# Side-chain replacements in a nanobody designed against YozK

The target is the DNA repair protein homolog YozK from Bacillus subtilis.

Target sequence: MTDYSQFPRENILCVDMKSFYASVSAVAMGLNPLTCYLAVVGNTDRQGSVVLAASPALKKDFGIKTGSRLFEIPEDPRIYIVNPQMKLFIRVSTEITKLFYRFVPEKCVHTYSID

Starting nanobody, numbered sequentially along the chain: EVQLVESGGGVVQPGGSLRLSCAASGFTFKYHNMHWVRQAPGKGPEWVSSIDGYRGIELYADSVKGRFTISRDNSKNTLYLQMNSLRPEDTALYYCARTDAIFFDMDYILSGIKYSSQGTLVTVSS

In silico complex, binder last:
Amino acid sequence: MTDYSQFPRENILCVDMKSFYASVSAVAMGLNPLTCYLAVVGNTDRQGSVVLAASPALKKDFGIKTGSRLFEIPEDPRIYIVNPQMKLFIRVSTEITKLFYRFVPEKCVHTYSID
Amino acid sequence: EVQLVESGGGVVQPGGSLRLSCAASGFTFKYHNMHWVRQAPGKGPEWVSSIDGYRGIELYADSVKGRFTISRDNSKNTLYLQMNSLRPEDTALYYCARTDAIFFDMDYILSGIKYSSQGTLVTVSS
Repeated sequence: MTDYSQFPRENILCVDMKSFYASVSAVAMGLNPLTCYLAVVGNTDRQGSVVLAASPALKKDFGIKTGSRLFEIPEDPRIYIVNPQMKLFIRVSTEITKLFYRFVPEKCVHTYSID
Repeated sequence: EVQLVESGGGVVQPGGSLRLSCAASGFTFKYHNMHWVRQAPGKGPEWVSSIDGYRGIELYADSVKGRFTISRDNSKNTLYLQMNSLRPEDTALYYCARTDAIFFDMDYILSGIKYSSQGTLVTVSS
């Protein structure tokens, strides 16, 4: 299971919320967030719905990124398509922010949100 | 447009078997975790079993482990519950349900139901 002790970042952590939502969803499903193909789609019941977040591998190998449409995602059994888990995202984001305040001076903490 | 329609209920003797089916339409079935819930007369809803959409991970309430088997066929958009060794206490209205959560949170299954079927009655009596 992936945990924070395996991330060798020393000094400053920057969180990209687009990739973060895909990573959190992947971890919740027991998938490797770096290698899996996962898209968070705003409304999986609508084919015109927008991809809100895409895993790094999905972007690299399939060209699916934030702003892509659900109907653009190929029918590939390796690709996971999930709804937004907003309660989970908020809880994890809050805990990460608390961790930043424990490990770095308050003046060094920046939270990036790209909505 | 989201619809869940179950079938297969009926009257059966103790020790008997039934297989419930739940046909899903109006959504992409494989994206969603699916559940069976039952409600005995005069009681609140009781979670029975769940199955993950992508990986097929199965969970069961202790009261049904070893007797009930949940399964799904994503190519047919159908959820199943095979109920063996039925007991009178299994008598209930059984319905299938969809949640949008991507992991199993036992505290959230009932409260997280977005769509459910109307239910099929299973009566276990001699």

Every structure here is computed, and every binding outcome is inferred from those structures rather than measured.

1. The first round changes binder Tyr31 to Leu and Arg98 to Lys. Tyr31 rests against target Thr44 and Ile81, and Arg98 forms a salt bridge with target Asp45. The predicted consequence is greatly weakened binding. The variant has no reliable pose, so its contacts cannot be read. Leucine may cover less surface than the ring, and lysine may pair less well with the carboxylate, but these effects cannot be separated. The starting design remains the template, the best design so far, on which the next variant is built.

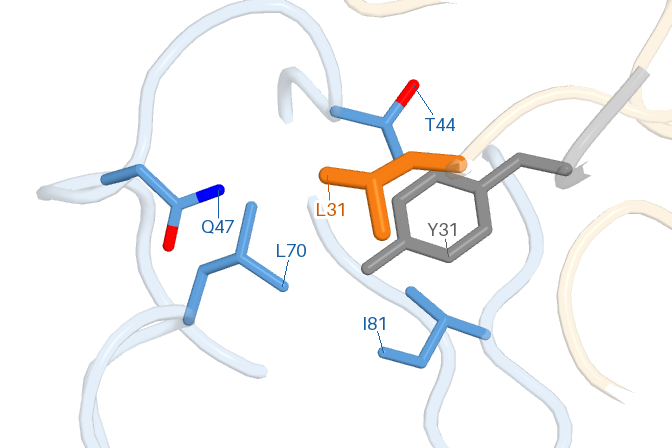
Binder Tyr31 to Leu, with the old side chain gray, the new one orange, and target Thr44, Gln47, Leu70 and Ile81 blue. In every panel, a dashed line is a polar contact in that particular model; the description keeps to bonds found in a majority of the models.

2. The binder replacements are His32 to Asn and Arg55 to Val. His32 hydrogen-bonds to target Thr44, while Arg55 lies against target Met29 and hydrogen-bonds to its backbone. Judged against the template, the variant's modelled hold is far looser. No dependable placement emerges. Valine has no side-chain donor, and asparagine may fall short of the threonine, so either could contribute. Neither is kept.

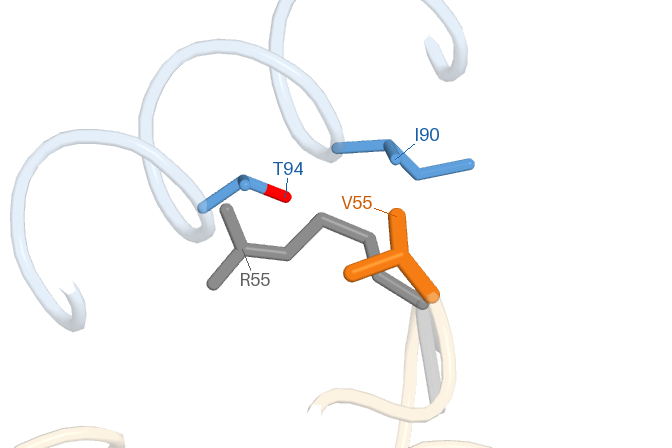
Binder Arg55 to Val, with the old binder overlaid on the new pose and target Ile90 and Thr94 drawn.

3. This round changes binder Ala101 to Asp and Tyr108 to Asp. The old residues only graze target Gln85 and Lys87, respectively. Once both are introduced, the nanobody is predicted to bind more tightly, and it becomes the template. Asp101 stays at the fringe of target Gln85, whereas Asp108 forms a salt bridge with Lys87 on a target helix. That charge pairing is a plausible source of the gain, although it is not tested alone.

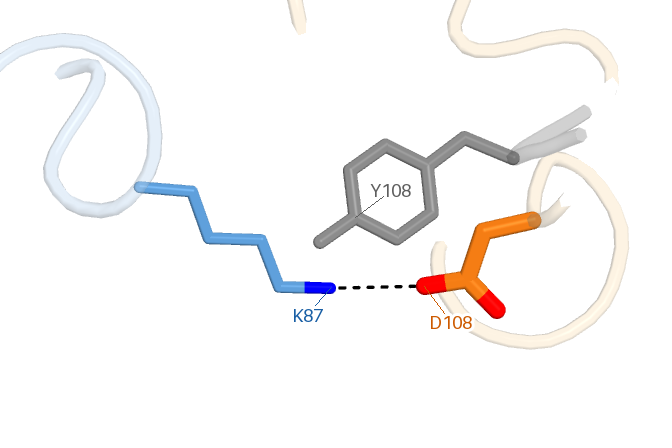
Binder Tyr108 to Asp, shown with target Lys87.

4. Next come binder Arg55 to Val and Ile102 to Ser. Arg55 engages target Met29. In this template, Ile102 nestles among target Ser25, Ala28, Met29, Val82 and Gln85, and its backbone hydrogen-bonds to that glutamine. The computed effect on binding is severely detrimental, and the template stands. The pose is uncertain, but a small polar serine would probably fill this largely nonpolar site poorly, while valine again removes the arginine's hydrogen bond.

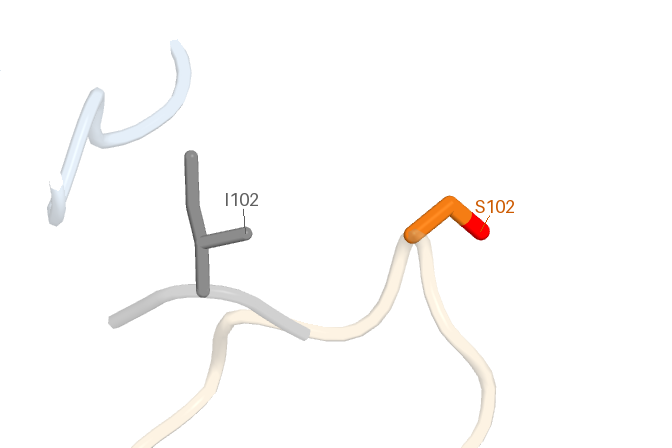
Binder Ile102 to Ser, with the old binder overlaid on the new pose and no target residue near enough to draw.

5. The replacements are binder Phe27 to Arg and Asp101 to Tyr. Phe27 brushes target Asp45, and Asp101 brushes target Gln85. The pair is expected to weaken binding and is dropped. Tyr101 makes only glancing contact with target Gln85 and Lys87. Binder Arg27 and Lys30 form salt bridges with target Glu75, and binder Val2 and Thr28 pick up target Asp45. These gains do not explain the decline, so added contacts alone are a poor guide to a design's rank.

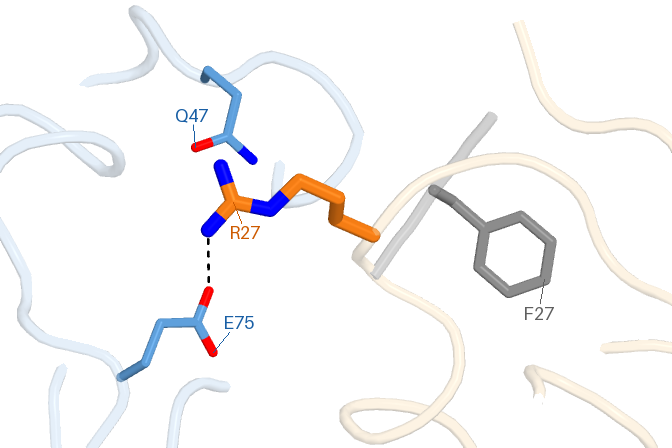
Binder Phe27 to Arg, with the old binder overlaid on the new pose and target Gln47 and Glu75 drawn.

6. This round changes binder Asp52 to Glu and Asp100 to Asn. Asp52 has no lasting target contact, while Asp100 sits against target Asn83 and hydrogen-bonds through its backbone to target Gln85. Predicted binding afterward is weaker, so the template is unchanged. Asn100 keeps those contacts, and binder Phe103 and Asp105 gain target Arg91 and Lys87, respectively. However, binder Arg55 loses its hydrogen bond to target Met29, and binder Ile102 loses its packing against target Ser25 and Val82. The new contacts seemingly fail to make up for this loosened center.

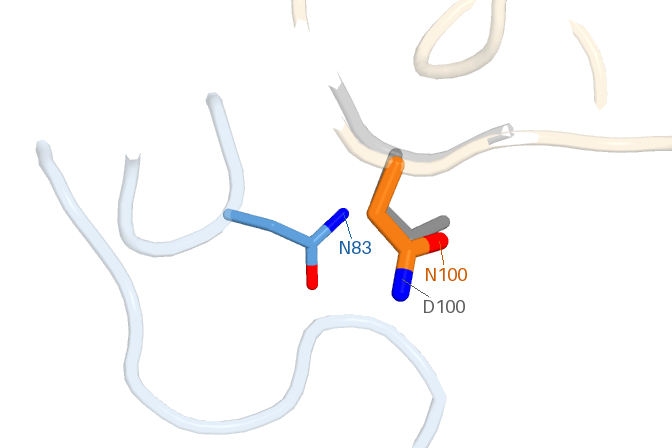
Binder Asp100 to Asn, shown with target Asn83.

7. Here the binder takes Asp101 to Ala and Ser111 to Gly. The old residues lightly touch target Gln85 and Lys87, respectively. The modelled consequence is weakened binding, and both are discarded. Ala101 still skims the glutamine, Gly111 has no steady partner, and binder Lys114 gains a salt bridge with target Asp45. The contacts offer no clear explanation. Glycine may make the loop too flexible, or Asp101 may contribute more than its slight contact suggests.

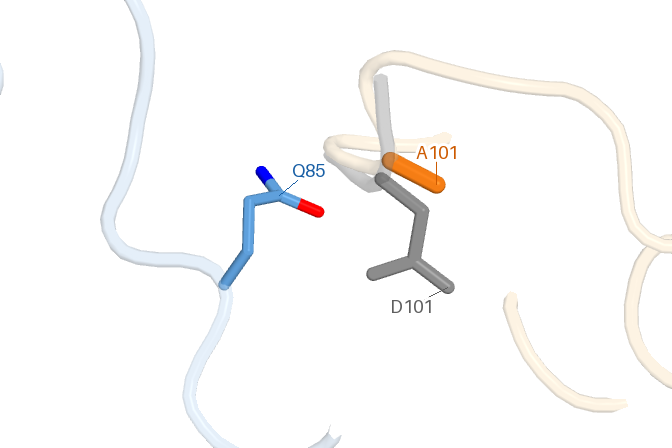
Binder Asp101 to Ala, shown with target Gln85.

8. This round combines binder Phe27 to His, Tyr31 to Ile and Ile102 to Met. Phe27 grazes target Asp45, Tyr31 covers target Thr44 and Ile81, and Ile102 fills the site around target Met29. Compared with the template, the predicted grip is looser, and nothing carries forward. His27 and Ile31 keep the same partners, but Met102 loses target Ala28 and Val82, and binder Arg55 loses its hydrogen bond. Binder Val2 and His32 gain target Asp45 and Asn83, respectively, while binder Asp100 comes close to the like-charged target Asp45. A poorer fit of the unbranched methionine and charge repulsion may both play a part.

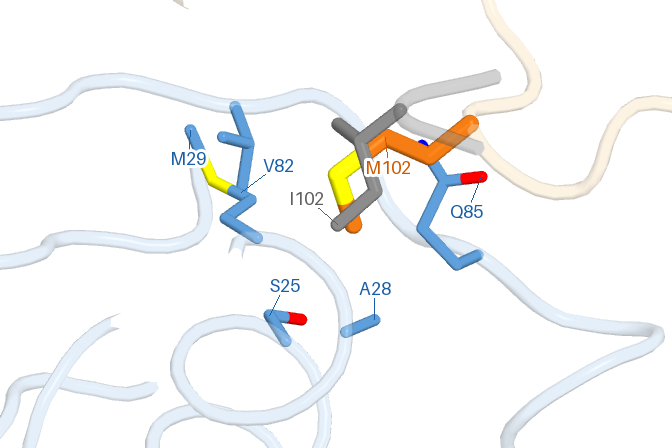
Binder Ile102 to Met, shown with target Ser25, Ala28, Met29, Val82 and Gln85.

9. The binder replacements are Tyr31 to Lys, Tyr54 to Trp and Ile102 to Val. Tyr31 and Ile102 occupy the sites just described. Tyr54 leans on target Met29 and Tyr80 and hydrogen-bonds to the backbone of Ile81 in a target strand. With these in place, the nanobody is computed to be a much weaker binder, so the template stays. No trustworthy pose remains. Adding charge, enlarging a ring and shortening a nonpolar side chain may together disturb too much of the packing.

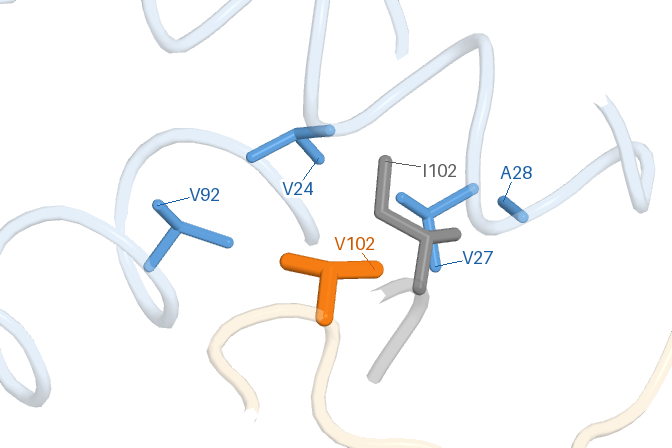
Binder Ile102 to Val, with the old binder overlaid on the new pose and target Val24, Val27, Ala28 and Val92 drawn.

10. Next come binder His32 to Gln, Arg55 to Leu and Arg98 to Leu. In this template, His32 only skirts target Thr44, Asp45 and Asn83, while Arg55 bonds to the backbone of target Met29 and Arg98 pairs with target Asp45. The predicted effect is strongly detrimental, and the variant is set aside. Its placement is unresolved. Leucine's side chain offers neither a hydrogen bond nor a charge, which probably matters at both arginine sites.

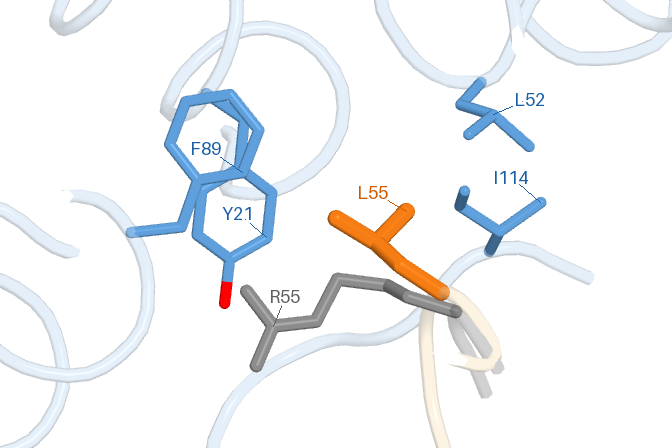
Binder Arg55 to Leu, with the old binder overlaid on the new pose and target Tyr21, Leu52, Phe89 and Ile114 drawn.

11. This round changes binder Phe103 to Ile and Gly112 to Ser. Phe103 lies against target Leu88, and Gly112 has no consistent contact. The pair is expected to leave binding about as it is, and the template is retained. Ile103 keeps target Leu88 and adds target Ala28, which binder Ile102 gives up. One neighbor may simply take over packing from the other, with little net gain.

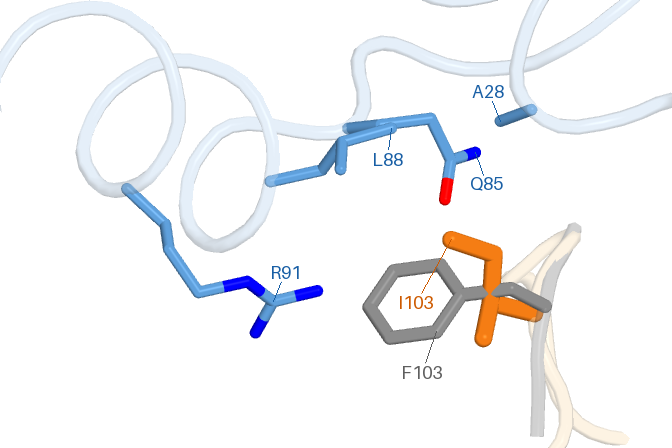
Binder Phe103 to Ile, shown with target Ala28, Gln85, Leu88 and Arg91.

12. The replacements are binder Tyr54 to Val and Arg55 to Val. Both old residues press against target Met29 and hydrogen-bond to the target backbone, at Ile81 and Met29 respectively. Modelled binding afterward is far weaker, and neither is kept. The variant cannot be placed with confidence. Short, nonpolar valines presumably lack both the reach and the polar groups for these contacts.

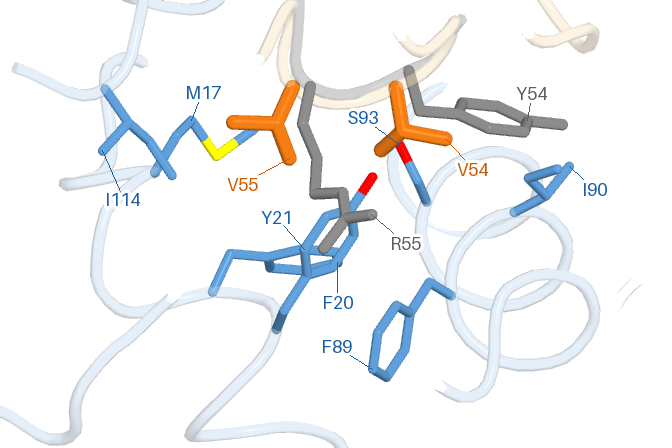
Binder Tyr54 to Val and Arg55 to Val, with the old binder overlaid on the new pose and target Met17, Phe20, Tyr21, Phe89, Ile90, Ser93 and Ile114 drawn.

13. Here the binder takes Tyr54 to Lys and Asp101 to His. Tyr54 spans target Met29, Tyr80 and Ile81, while Asp101 just reaches target Gln85. The computed consequence is sharply weakened binding, leaving the template in place. The pose is too uncertain to interpret. A flexible, charged lysine is probably a poor substitute for a ring against methionine and tyrosine, though the histidine may share the blame.

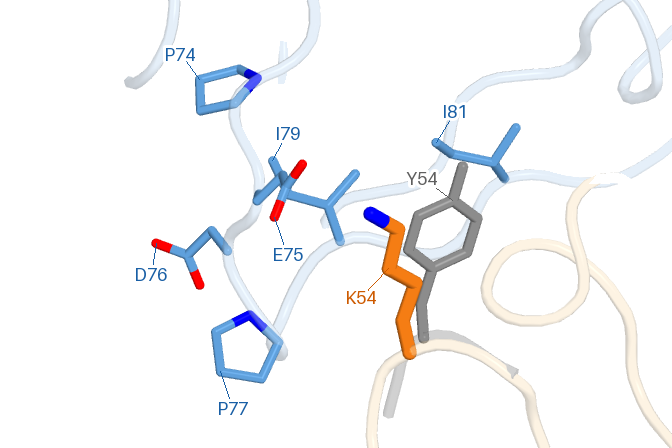
Binder Tyr54 to Lys, with the old binder overlaid on the new pose and target Pro74, Glu75, Asp76, Pro77, Ile79 and Ile81 drawn.

14. This round combines binder Lys30 to Arg, Phe103 to Ile and Gly112 to Ser. Of the old residues, only Phe103 has a steady partner, target Leu88. Judged against the template, the predicted hold is firmer, and all three carry forward. Ile103 meets target Ala28 and Leu88, Ser112 brushes target Lys87, and Arg30 grazes target Glu75 and Ile79. Only Arg30 distinguishes this variant from that of round 11, so it appears to tip the balance in this background. Attraction to the glutamate may help, although the contact is slight.

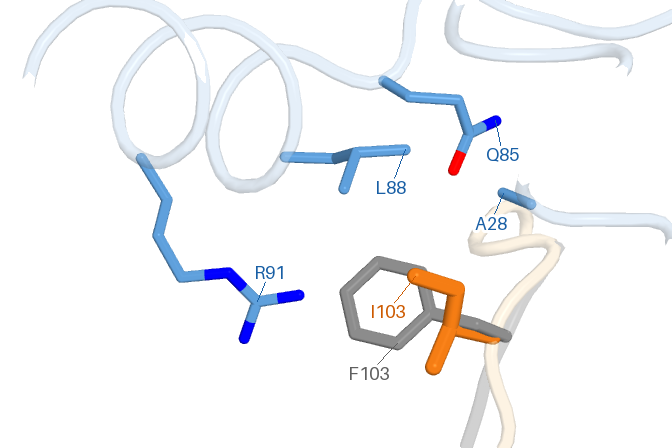
Binder Phe103 to Ile, drawn with target Ala28, Gln85, Leu88 and Arg91.

15. The binder replacements are Asp100 to Asn and Asp107 to Glu. Asp100 contacts target Asn83 and, through its backbone, target Gln85, while Asp107 has no stable partner. Once these are introduced, the nanobody is expected to bind slightly more tightly, and it becomes the template. Contacts at both positions are unchanged and do not explain the gain. Asn100 also appears in round 6, which suggests that the decline there depends on Glu52 or on the different background.

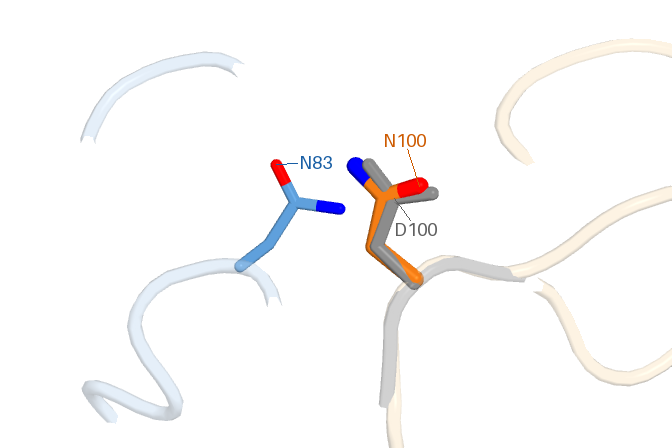
Binder Asp100 to Asn, drawn with target Asn83.

The best design overall is that of round 15. It carries Lys30 to Arg, Asp100 to Asn, Ala101 to Asp, Phe103 to Ile, Asp107 to Glu, Tyr108 to Asp and Gly112 to Ser. Its predicted binding is far better than that of the start, and its interface is modelled with moderate confidence.

Final nanobody: EVQLVESGGGVVQPGGSLRLSCAASGFTFRYHNMHWVRQAPGKGPEWVSSIDGYRGIELYADSVKGRFTISRDNSKNTLYLQMNSLRPEDTALYYCARTNDIIFDMEDILSSIKYSSQGTLVTVSS

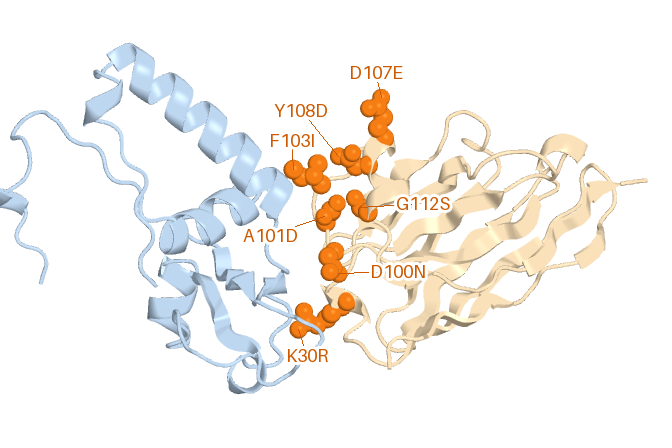
The whole final complex, with the target pale blue, the binder pale orange and side chains that differ from the start as orange spheres.

The predictions favor a binder with nonpolar packing bordered by polar contacts. Branched, nonpolar Ile102 suits the site formed by target Ser25, Ala28, Met29, Val82 and Gln85, and either Ile or Phe at binder position 103 covers target Leu88. Aromatic Tyr31 and Tyr54 of the binder lie against the target strand around Ile81. Binder Tyr54 and Arg55 hydrogen-bond to the target backbone, His32 bonds to target Thr44, and Arg98 supplies a positive charge for target Asp45. Binder position 100 accepts Asp or Asn against target Asn83.

At the edges, the predictions favor Arg at binder position 30 and the pair of aspartates at 101 and 108, although the salt bridge to target Lys87 is not among the final design's main contacts. They disfavor every variant that replaces binder Tyr31, His32, Tyr54, Arg55, Arg98 or Ile102. None of these is replaced alone, so the advice applies to them as a group: avoid removing the rings, shortening the arginines or reshaping the central isoleucine.